A Nanobody Against the Helix and Strand Face of a HicB-like Antitoxin

The target is a HicB-like antitoxin domain protein from a candidate bacterial phylum; the sequence shown may be one domain of it. Antitoxins of this family typically neutralize a partner toxin.

Target sequence: MKKTGTAHKIYNYIAIFDPAEEGGFNVSFPAFPGCVTFGKTFEEAKGKAREVLGLWLEELFARRERIPMRKSRPIIDEVEVTVRTR

The binder is a nanobody, a single antibody domain of 118 residues that reaches its target mainly through three loops, CDR1 to CDR3.

Starting nanobody sequence: QVQLVQSGGGLVQAGGSLRLSCAASVRGSTGYLMGWYRQAPGKQRELVADIKLLGSTTYADSGKGRFTISRDNAKNTVYLQMNRLKPEDTAVYYCHAKLSGSGGATAWGQGTQVTVSS

Here is the predicted structure of the unmutated complex.
Amino acid sequence: MKKTGTAHKIYNYIAIFDPAEEGGFNVSFPAFPGCVTFGKTFEEAKGKAREVLGLWLEELFARRERIPMRKSRPIIDEVEVTVRTR
Amino acid sequence: QVQLVQSGGGLVQAGGSLRLSCAASVRGSTGYLMGWYRQAPGKQRELVADIKLLGSTTYADSGKGRFTISRDNAKNTVYLQMNRLKPEDTAVYYCHAKLSGSGGATAWGQGTQVTVSS
């Protein structure tokens, strides 16, 4: 293969794997609202996440839209608060 | 294996509206292209509208301006809102989808009758 003008680029985005009530994991990407999928196990969900993200990015490229690029790693954490409930 | 389950349709007077829905039965299959074809008696099945994963749409001229396609990716569901219906919109409407992992094959729904009376 000799395509010098065609390159593959690696993209990294945060995926959220939420356990589903029925088992398995619901997958979403905070950077791309609507980019969602599901897997029956965590390993399957990881594979499905790569698949749907790839499809999403390919469509963004086809639309010539700007793809958000990660300059620094986001931090995802929990914030605890106590509130009075009456 | 993967089923597209349609709902909506029926009989309506000219000028009326109907909303069609179509959901993929299997979770985890991404519908990267979803939409509707229709087939009137004696005619070839023709595209009505489709929508890509990110929401890019295509409309056939026959429904342009009257029909709106949309999707809910969390439900793996596509919707067709049909307004100002005409007798010539009478047909069986078939949901279609290209799903991830299907080798590019098109899955089809069972069909729903839309009848527009004058």

Both chains are numbered sequentially from their first residue. The structures and binding outcomes below all come from computer prediction; none has been measured in a laboratory.

The site poses a mixed chemical problem. One target helix offers greasy side chains (V52, L55, W56, L60) interleaved with charged ones (K48, E51, E59, R63), and a neighboring strand adds N26, V36, T37 and F38. A binder must cover the greasy patches without leaving the charges unanswered. In the starting model, the nanobody's CDR1 lies over the strand and the upper helix, CDR2 runs along the helix toward R63, and S100 in CDR3 hydrogen-bonds to the target's E51. Each variant below is compared with the parent, the best design so far.

1. The first substitution is L54->V, in CDR2. The variant is a better predicted binder and becomes the parent. L54 packs on the target's W56, E59, L60 and R63, and its backbone hydrogen-bonds to E59 and R63. V54 keeps all of this except the contacts with R63, while the backbones of the binder's G55 and S56 gain hydrogen bonds to E59. The smaller side chain may let the loop settle closer to the helix.

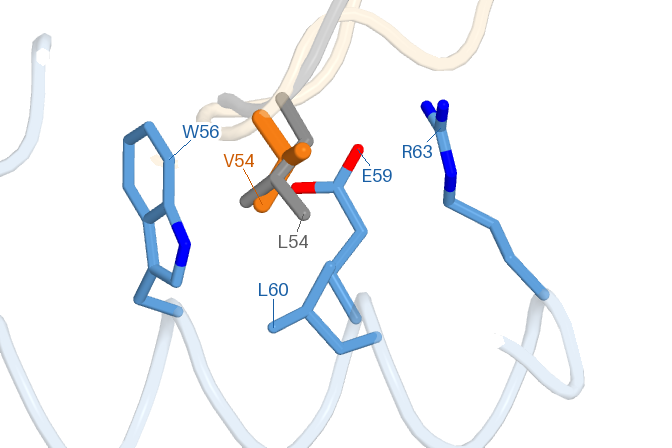
L54->V, with the old side chain in gray, the new one in orange, and the target's W56, E59, L60 and R63 in blue. Only one of the repeated predictions is pictured each time, with dashes for its possible hydrogen bonds; only those that persist from model to model count as bonds in the text.

2. Three substitutions come together: T30->I and Y32->V in CDR1, and K52->R in CDR2. The set is expected to help, and it is carried forward. T30 packs on the target's L55, whereas I30 packs on E51 and V52. Position 32 stays on L55 with either residue. R52 adds a salt bridge to E59 where K52 only packs, and the binder's G28 gains a backbone hydrogen bond to T37. The hydrogen bonds from G55 and S56 to E59 disappear. More greasy contact and a better-answered charge are plausible reasons, but the three effects can't be separated.

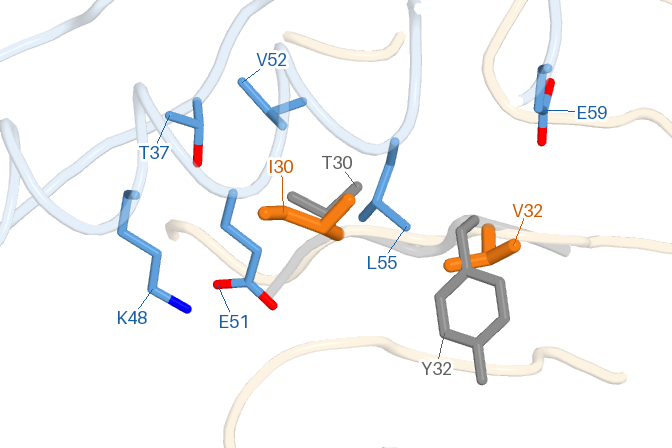
T30->I and Y32->V, with the target's T37, K48, E51, V52, L55 and E59.

3. This variant combines R27->G and V32->G in CDR1 with S100->I in CDR3. It is a far poorer predicted binder, so the parent stays. In the parent, R27 forms a salt bridge with the target's E22, hydrogen-bonds to N26 and packs on F38; V32 packs on L55; S100 hydrogen-bonds to E51. The model places none of the three new residues reliably, so there are no new contacts to compare. Glycine has no side chain to replace either lost partner, and isoleucine can't hydrogen-bond through its side chain, but the blame can't be divided.

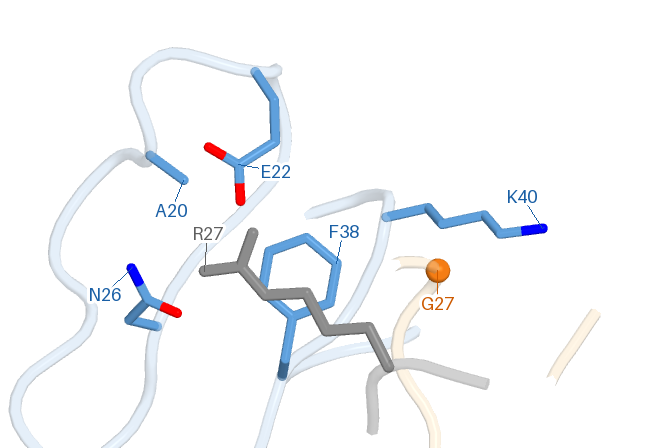
R27->G, with the target's A20, E22, N26, F38 and K40.

4. Here V54->L returns CDR2 position 54 to its original residue, now among the newer neighbors. The change is expected to hurt, and the parent is kept. L54 touches more of the target, adding L60 and R63 to W56 and E59. Yet its backbone hydrogen bond to E59 is lost, and so is the salt bridge between the binder's R52 and E59. The longer side chain seems to gain surface at the expense of polar contacts.

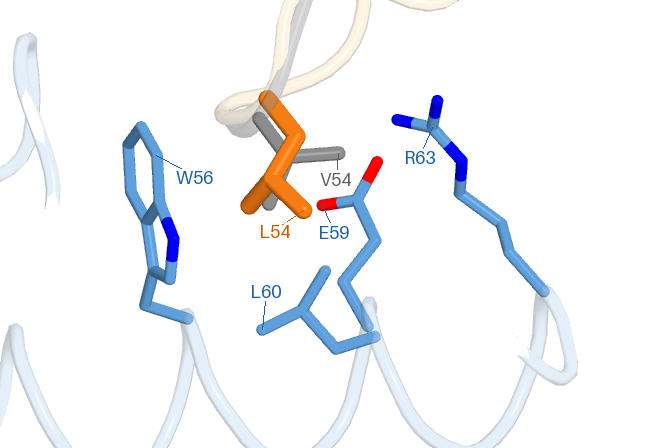
V54->L, with the target's W56, E59, L60 and R63.

5. Three substitutions arrive at once: I30->T in CDR1, with R52->K and L53->I in CDR2. The prediction falls a long way, and the parent is unchanged. T30 makes only slight contact with the target's T37 and V52, where I30 packs on E51 and V52. K52 keeps both the packing and the salt bridge to E59. I53 holds W56 but loses V52 and L55. Hydrogen bonds from the binder's G28 to T37 and from S100 to E51 also go. Lost greasy contact probably matters, though its source remains shared.

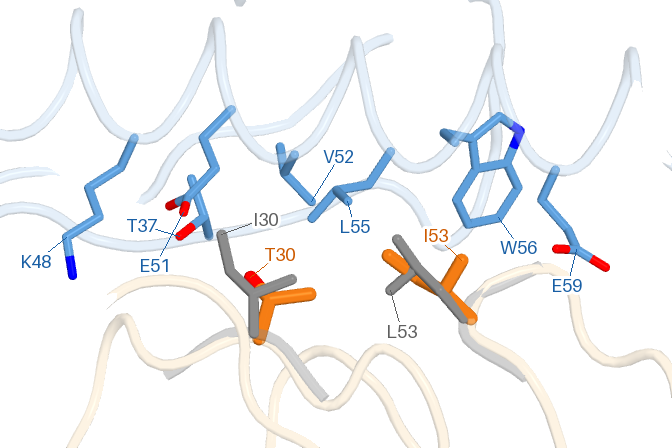
L53->I and I30->T, with the target's T37, K48, E51, V52, L55, W56 and E59.

6. A single CDR1 substitution follows, I30->L. Despite its modest look, this is a far poorer predicted binder, and the parent stands. Both residues pack on the target's E51 and V52. The one listed loss is the backbone hydrogen bond from the binder's G28 to T37. Leucine is the same size as isoleucine but branches differently, which may disturb the neighboring loop; the contacts alone don't account for so large a drop.

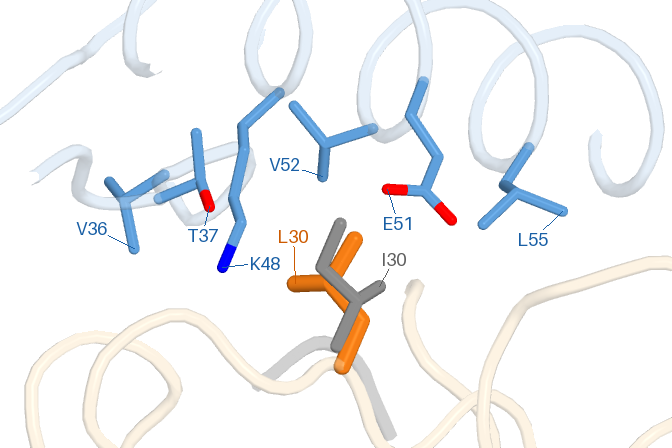
I30->L, with the target's V36, T37, K48, E51, V52 and L55.

7. In CDR3, the substitution is G101->Y. It is expected to hurt badly, and it is not carried forward. G101 gives a backbone hydrogen bond to the target's E51. Y101 loses it and makes only marginal contact with K48 and E51. A bulky ring where glycine had none probably crowds this spot.

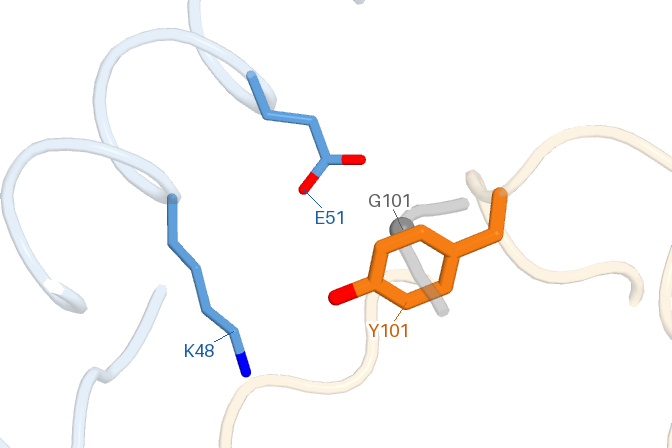
G101->Y, with the target's K48 and E51.

8. Back in CDR2, the substitution is L53->N. Predicted binding is about level with the parent, which is retained. L53 packs on the target's V52, L55 and W56. N53 gives up that greasy contact, but its side chain hydrogen-bonds to the backbone of L55 and packs on E59. A polar contact seems to make up for the lost packing.

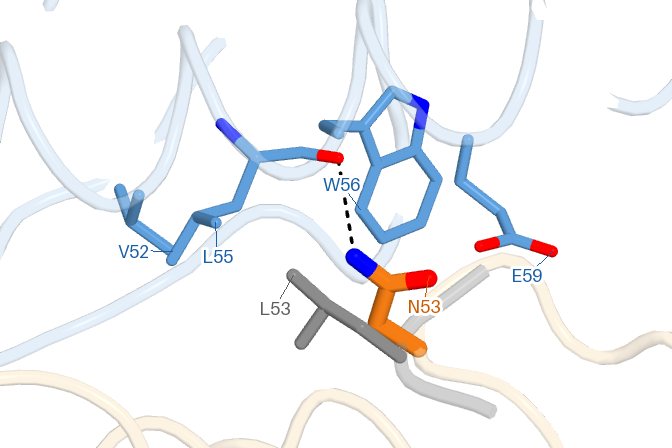
L53->N, with the target's V52, L55, W56 and E59.

9. The same position now takes an aromatic residue, L53->F. Again there is little predicted difference, and the parent remains. F53 keeps the target's V52, L55 and W56 and adds C35. The larger ring evidently fits, but the extra contact brings no clear predicted gain.

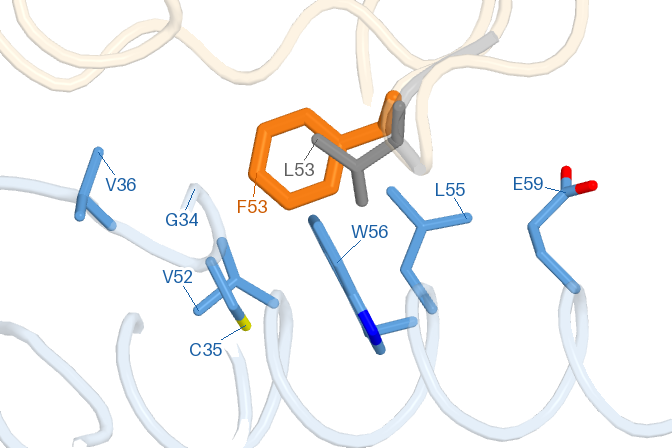
L53->F, with the target's G34, C35, V36, V52, L55, W56 and E59.

10. Three CDR1 substitutions are combined: R27->Y, G28->V and I30->L. The variant is a much poorer predicted binder, and the parent holds. At stake are R27's salt bridge to the target's E22, its hydrogen bond to N26 and its packing on F38, along with G28's backbone hydrogen bonds to T37 and K48 and I30's packing on E51 and V52. The new residues have no reliable placement. Tyrosine lacks the positive charge that answers E22, but I30->L is already expected to hurt alone, so the loss can't be pinned on position 27.

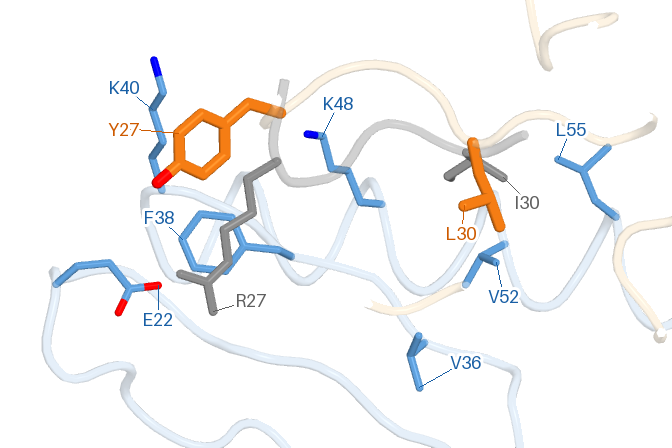
R27->Y and I30->L, with the target's E22, V36, F38, K40, K48, V52 and L55.

11. One of those CDR1 positions is now changed by itself, G28->D. It is a poorer predicted binder, and the parent is kept. D28 retains the backbone hydrogen bond to the target's K48 and packs on K48 and F38, but it loses the bond to T37. Its negative charge also sits close to E44, and that repulsion is a likely cost.

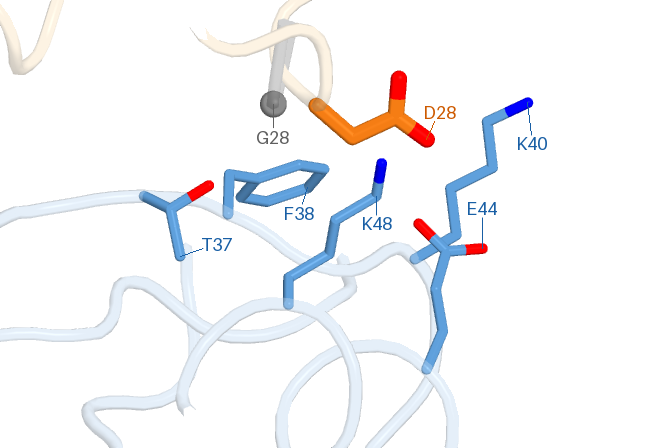
G28->D, with the target's T37, F38, K40, E44 and K48.

12. At the far end of CDR2, the substitution is S56->Y. This is a better predicted binder and becomes the parent. S56 packs only on the target's R63. Y56 packs on E59, R63 and E65, and hydrogen-bonds to E65. A large side chain that is both aromatic and polar suits this charged stretch, which serine is too small to cover.

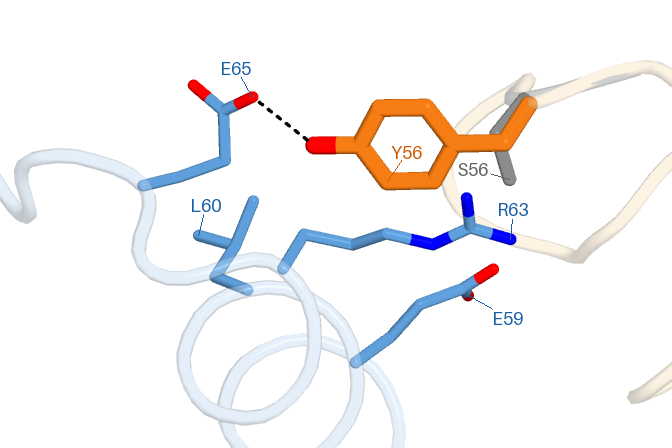
S56->Y, with the target's E59, L60, R63 and E65.

13. This variant joins R27->K and I30->V in CDR1 to R52->F in CDR2. Predicted binding drops sharply, and the parent is unchanged. In the parent, R27 engages the target's E22, N26 and F38, I30 packs on E51 and V52, and R52 pairs with E59 while lying near the like-charged R63. None of the replacements is placed with confidence. Phenylalanine can't form the salt bridge to E59, which is one plausible cost among three changes.

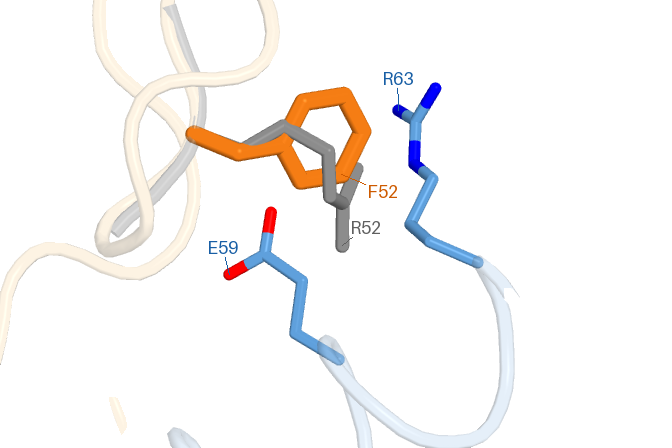
R52->F, with the variant laid onto the earlier design's pose, and the target's E59 and R63.

14. Three substitutions are made together: V32->F in CDR1, with L53->I and Y56->T in CDR2. The set is expected to hurt, and the parent stays. F32 still packs on the target's L55. I53 keeps W56 but loses V52, L55 and its backbone hydrogen bond to E59. T56 packs on and hydrogen-bonds to R63, but no longer reaches E59 or E65. The binder's V54 also loses its backbone bond to E59 and its packing on L60, while I30 gains T37. The smaller residue at 56 may contribute, though this set can't isolate it.

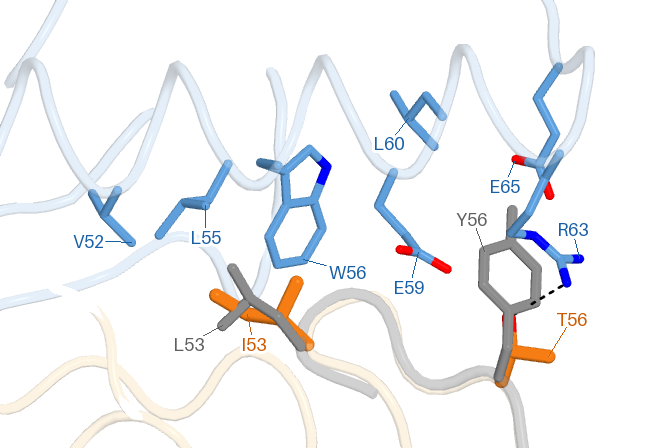
L53->I and Y56->T, with the target's V52, L55, W56, E59, L60, R63 and E65.

15. The next CDR2 substitution is V54->I. It is predicted to bind about as well as the parent, which is not replaced. I54 keeps V54's packing on the target's W56, E59 and L60 and its backbone hydrogen bond to E59; only the backbone bond from the binder's L53 to E59 is lost. Isoleucine shares valine's branching next to the backbone, which may be why it is tolerated.

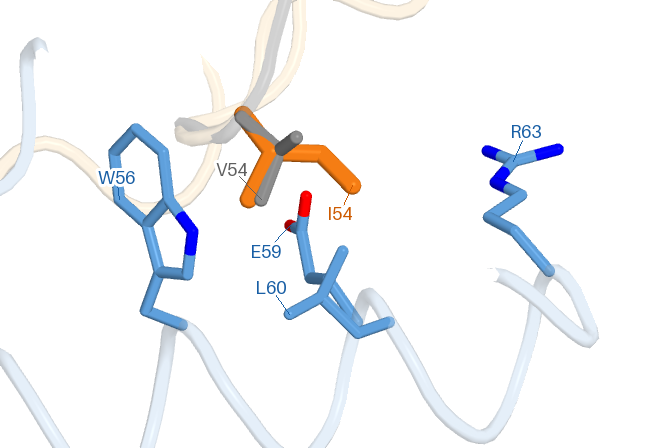
V54->I, with the target's W56, E59, L60 and R63.

16. L53->I now appears alone. It is a poorer predicted binder, and the parent remains. I53 packs on the target's W56 but loses V52, L55 and the backbone hydrogen bond to E59; V54's backbone bond to E59 goes too. Isoleucine is as greasy as leucine, so its different shape is the likelier problem.

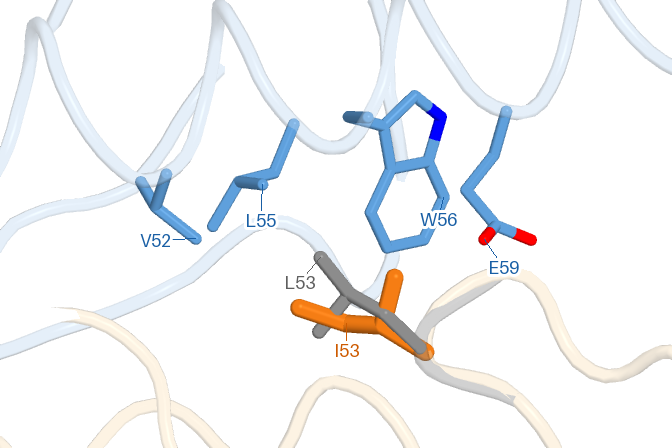
L53->I, with the target's V52, L55, W56 and E59.

17. In CDR1, the substitution is V32->I. Predicted binding is essentially unchanged, and the parent is kept. Both residues pack on the target's L55, so the slightly larger side chain appears to be accommodated without adding anything decisive.

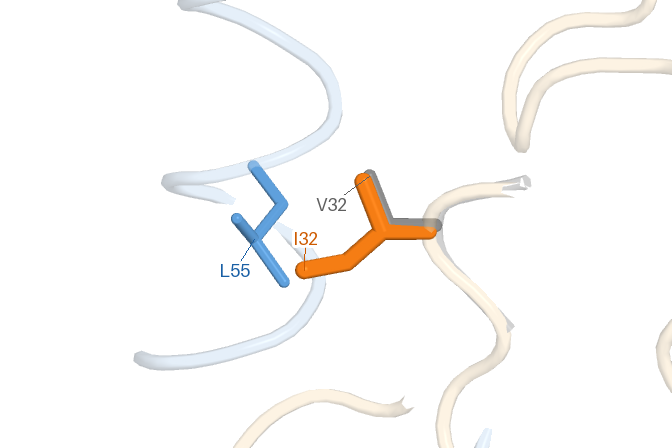
V32->I, with the target's L55.

The best design is therefore variant 12. It differs from the starting nanobody by T30->I, Y32->V, K52->R, L54->V and S56->Y, and is a far better predicted binder.

Final nanobody sequence: QVQLVQSGGGLVQAGGSLRLSCAASVRGSIGVLMGWYRQAPGKQRELVADIRLVGYTTYADSGKGRFTISRDNAKNTVYLQMNRLKPEDTAVYYCHAKLSGSGGATAWGQGTQVTVSS

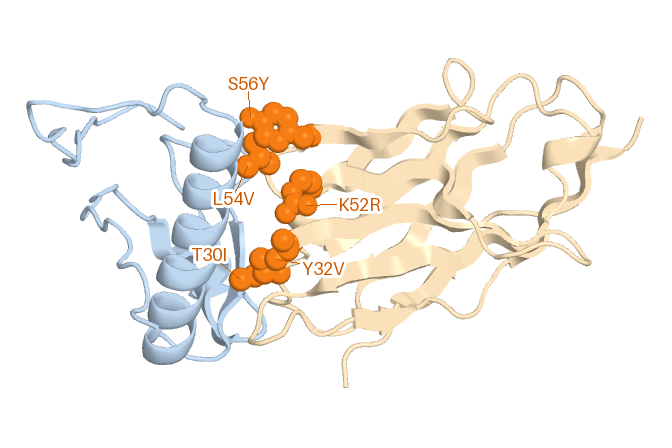
The whole final complex, with the target in pale blue, the binder in pale orange, and the side chains that differ from the start as orange spheres.

What does this target want from a binder? The predictions favor a greasy CDR1 contact over the target's V52 and L55, with polar and charged contacts on either side. At position 30 they favor isoleucine; leucine alone is expected to hurt badly, while threonine and valine fare poorly only in mixed sets. Position 32 accepts valine or isoleucine against L55. Position 28 favors glycine, whose backbone meets T37 and K48, and an acid there is best avoided.

Along CDR2, position 54 favors valine or isoleucine over leucine. Position 53 accepts leucine, asparagine or phenylalanine, but not isoleucine. Position 56 favors tyrosine over serine, reaching E59, R63 and E65. A positive charge at 52 suits E59, though arginine's advantage over lysine is never isolated.

R27 appears valuable for answering E22, and S100 for meeting E51, but both were changed only alongside other residues, so their individual worth remains uncertain. Next to S100, the predictions favor keeping G101 small. The broad lesson is to match shape as well as greasiness, and to avoid trading polar contacts with E51 and E59 for extra bulk.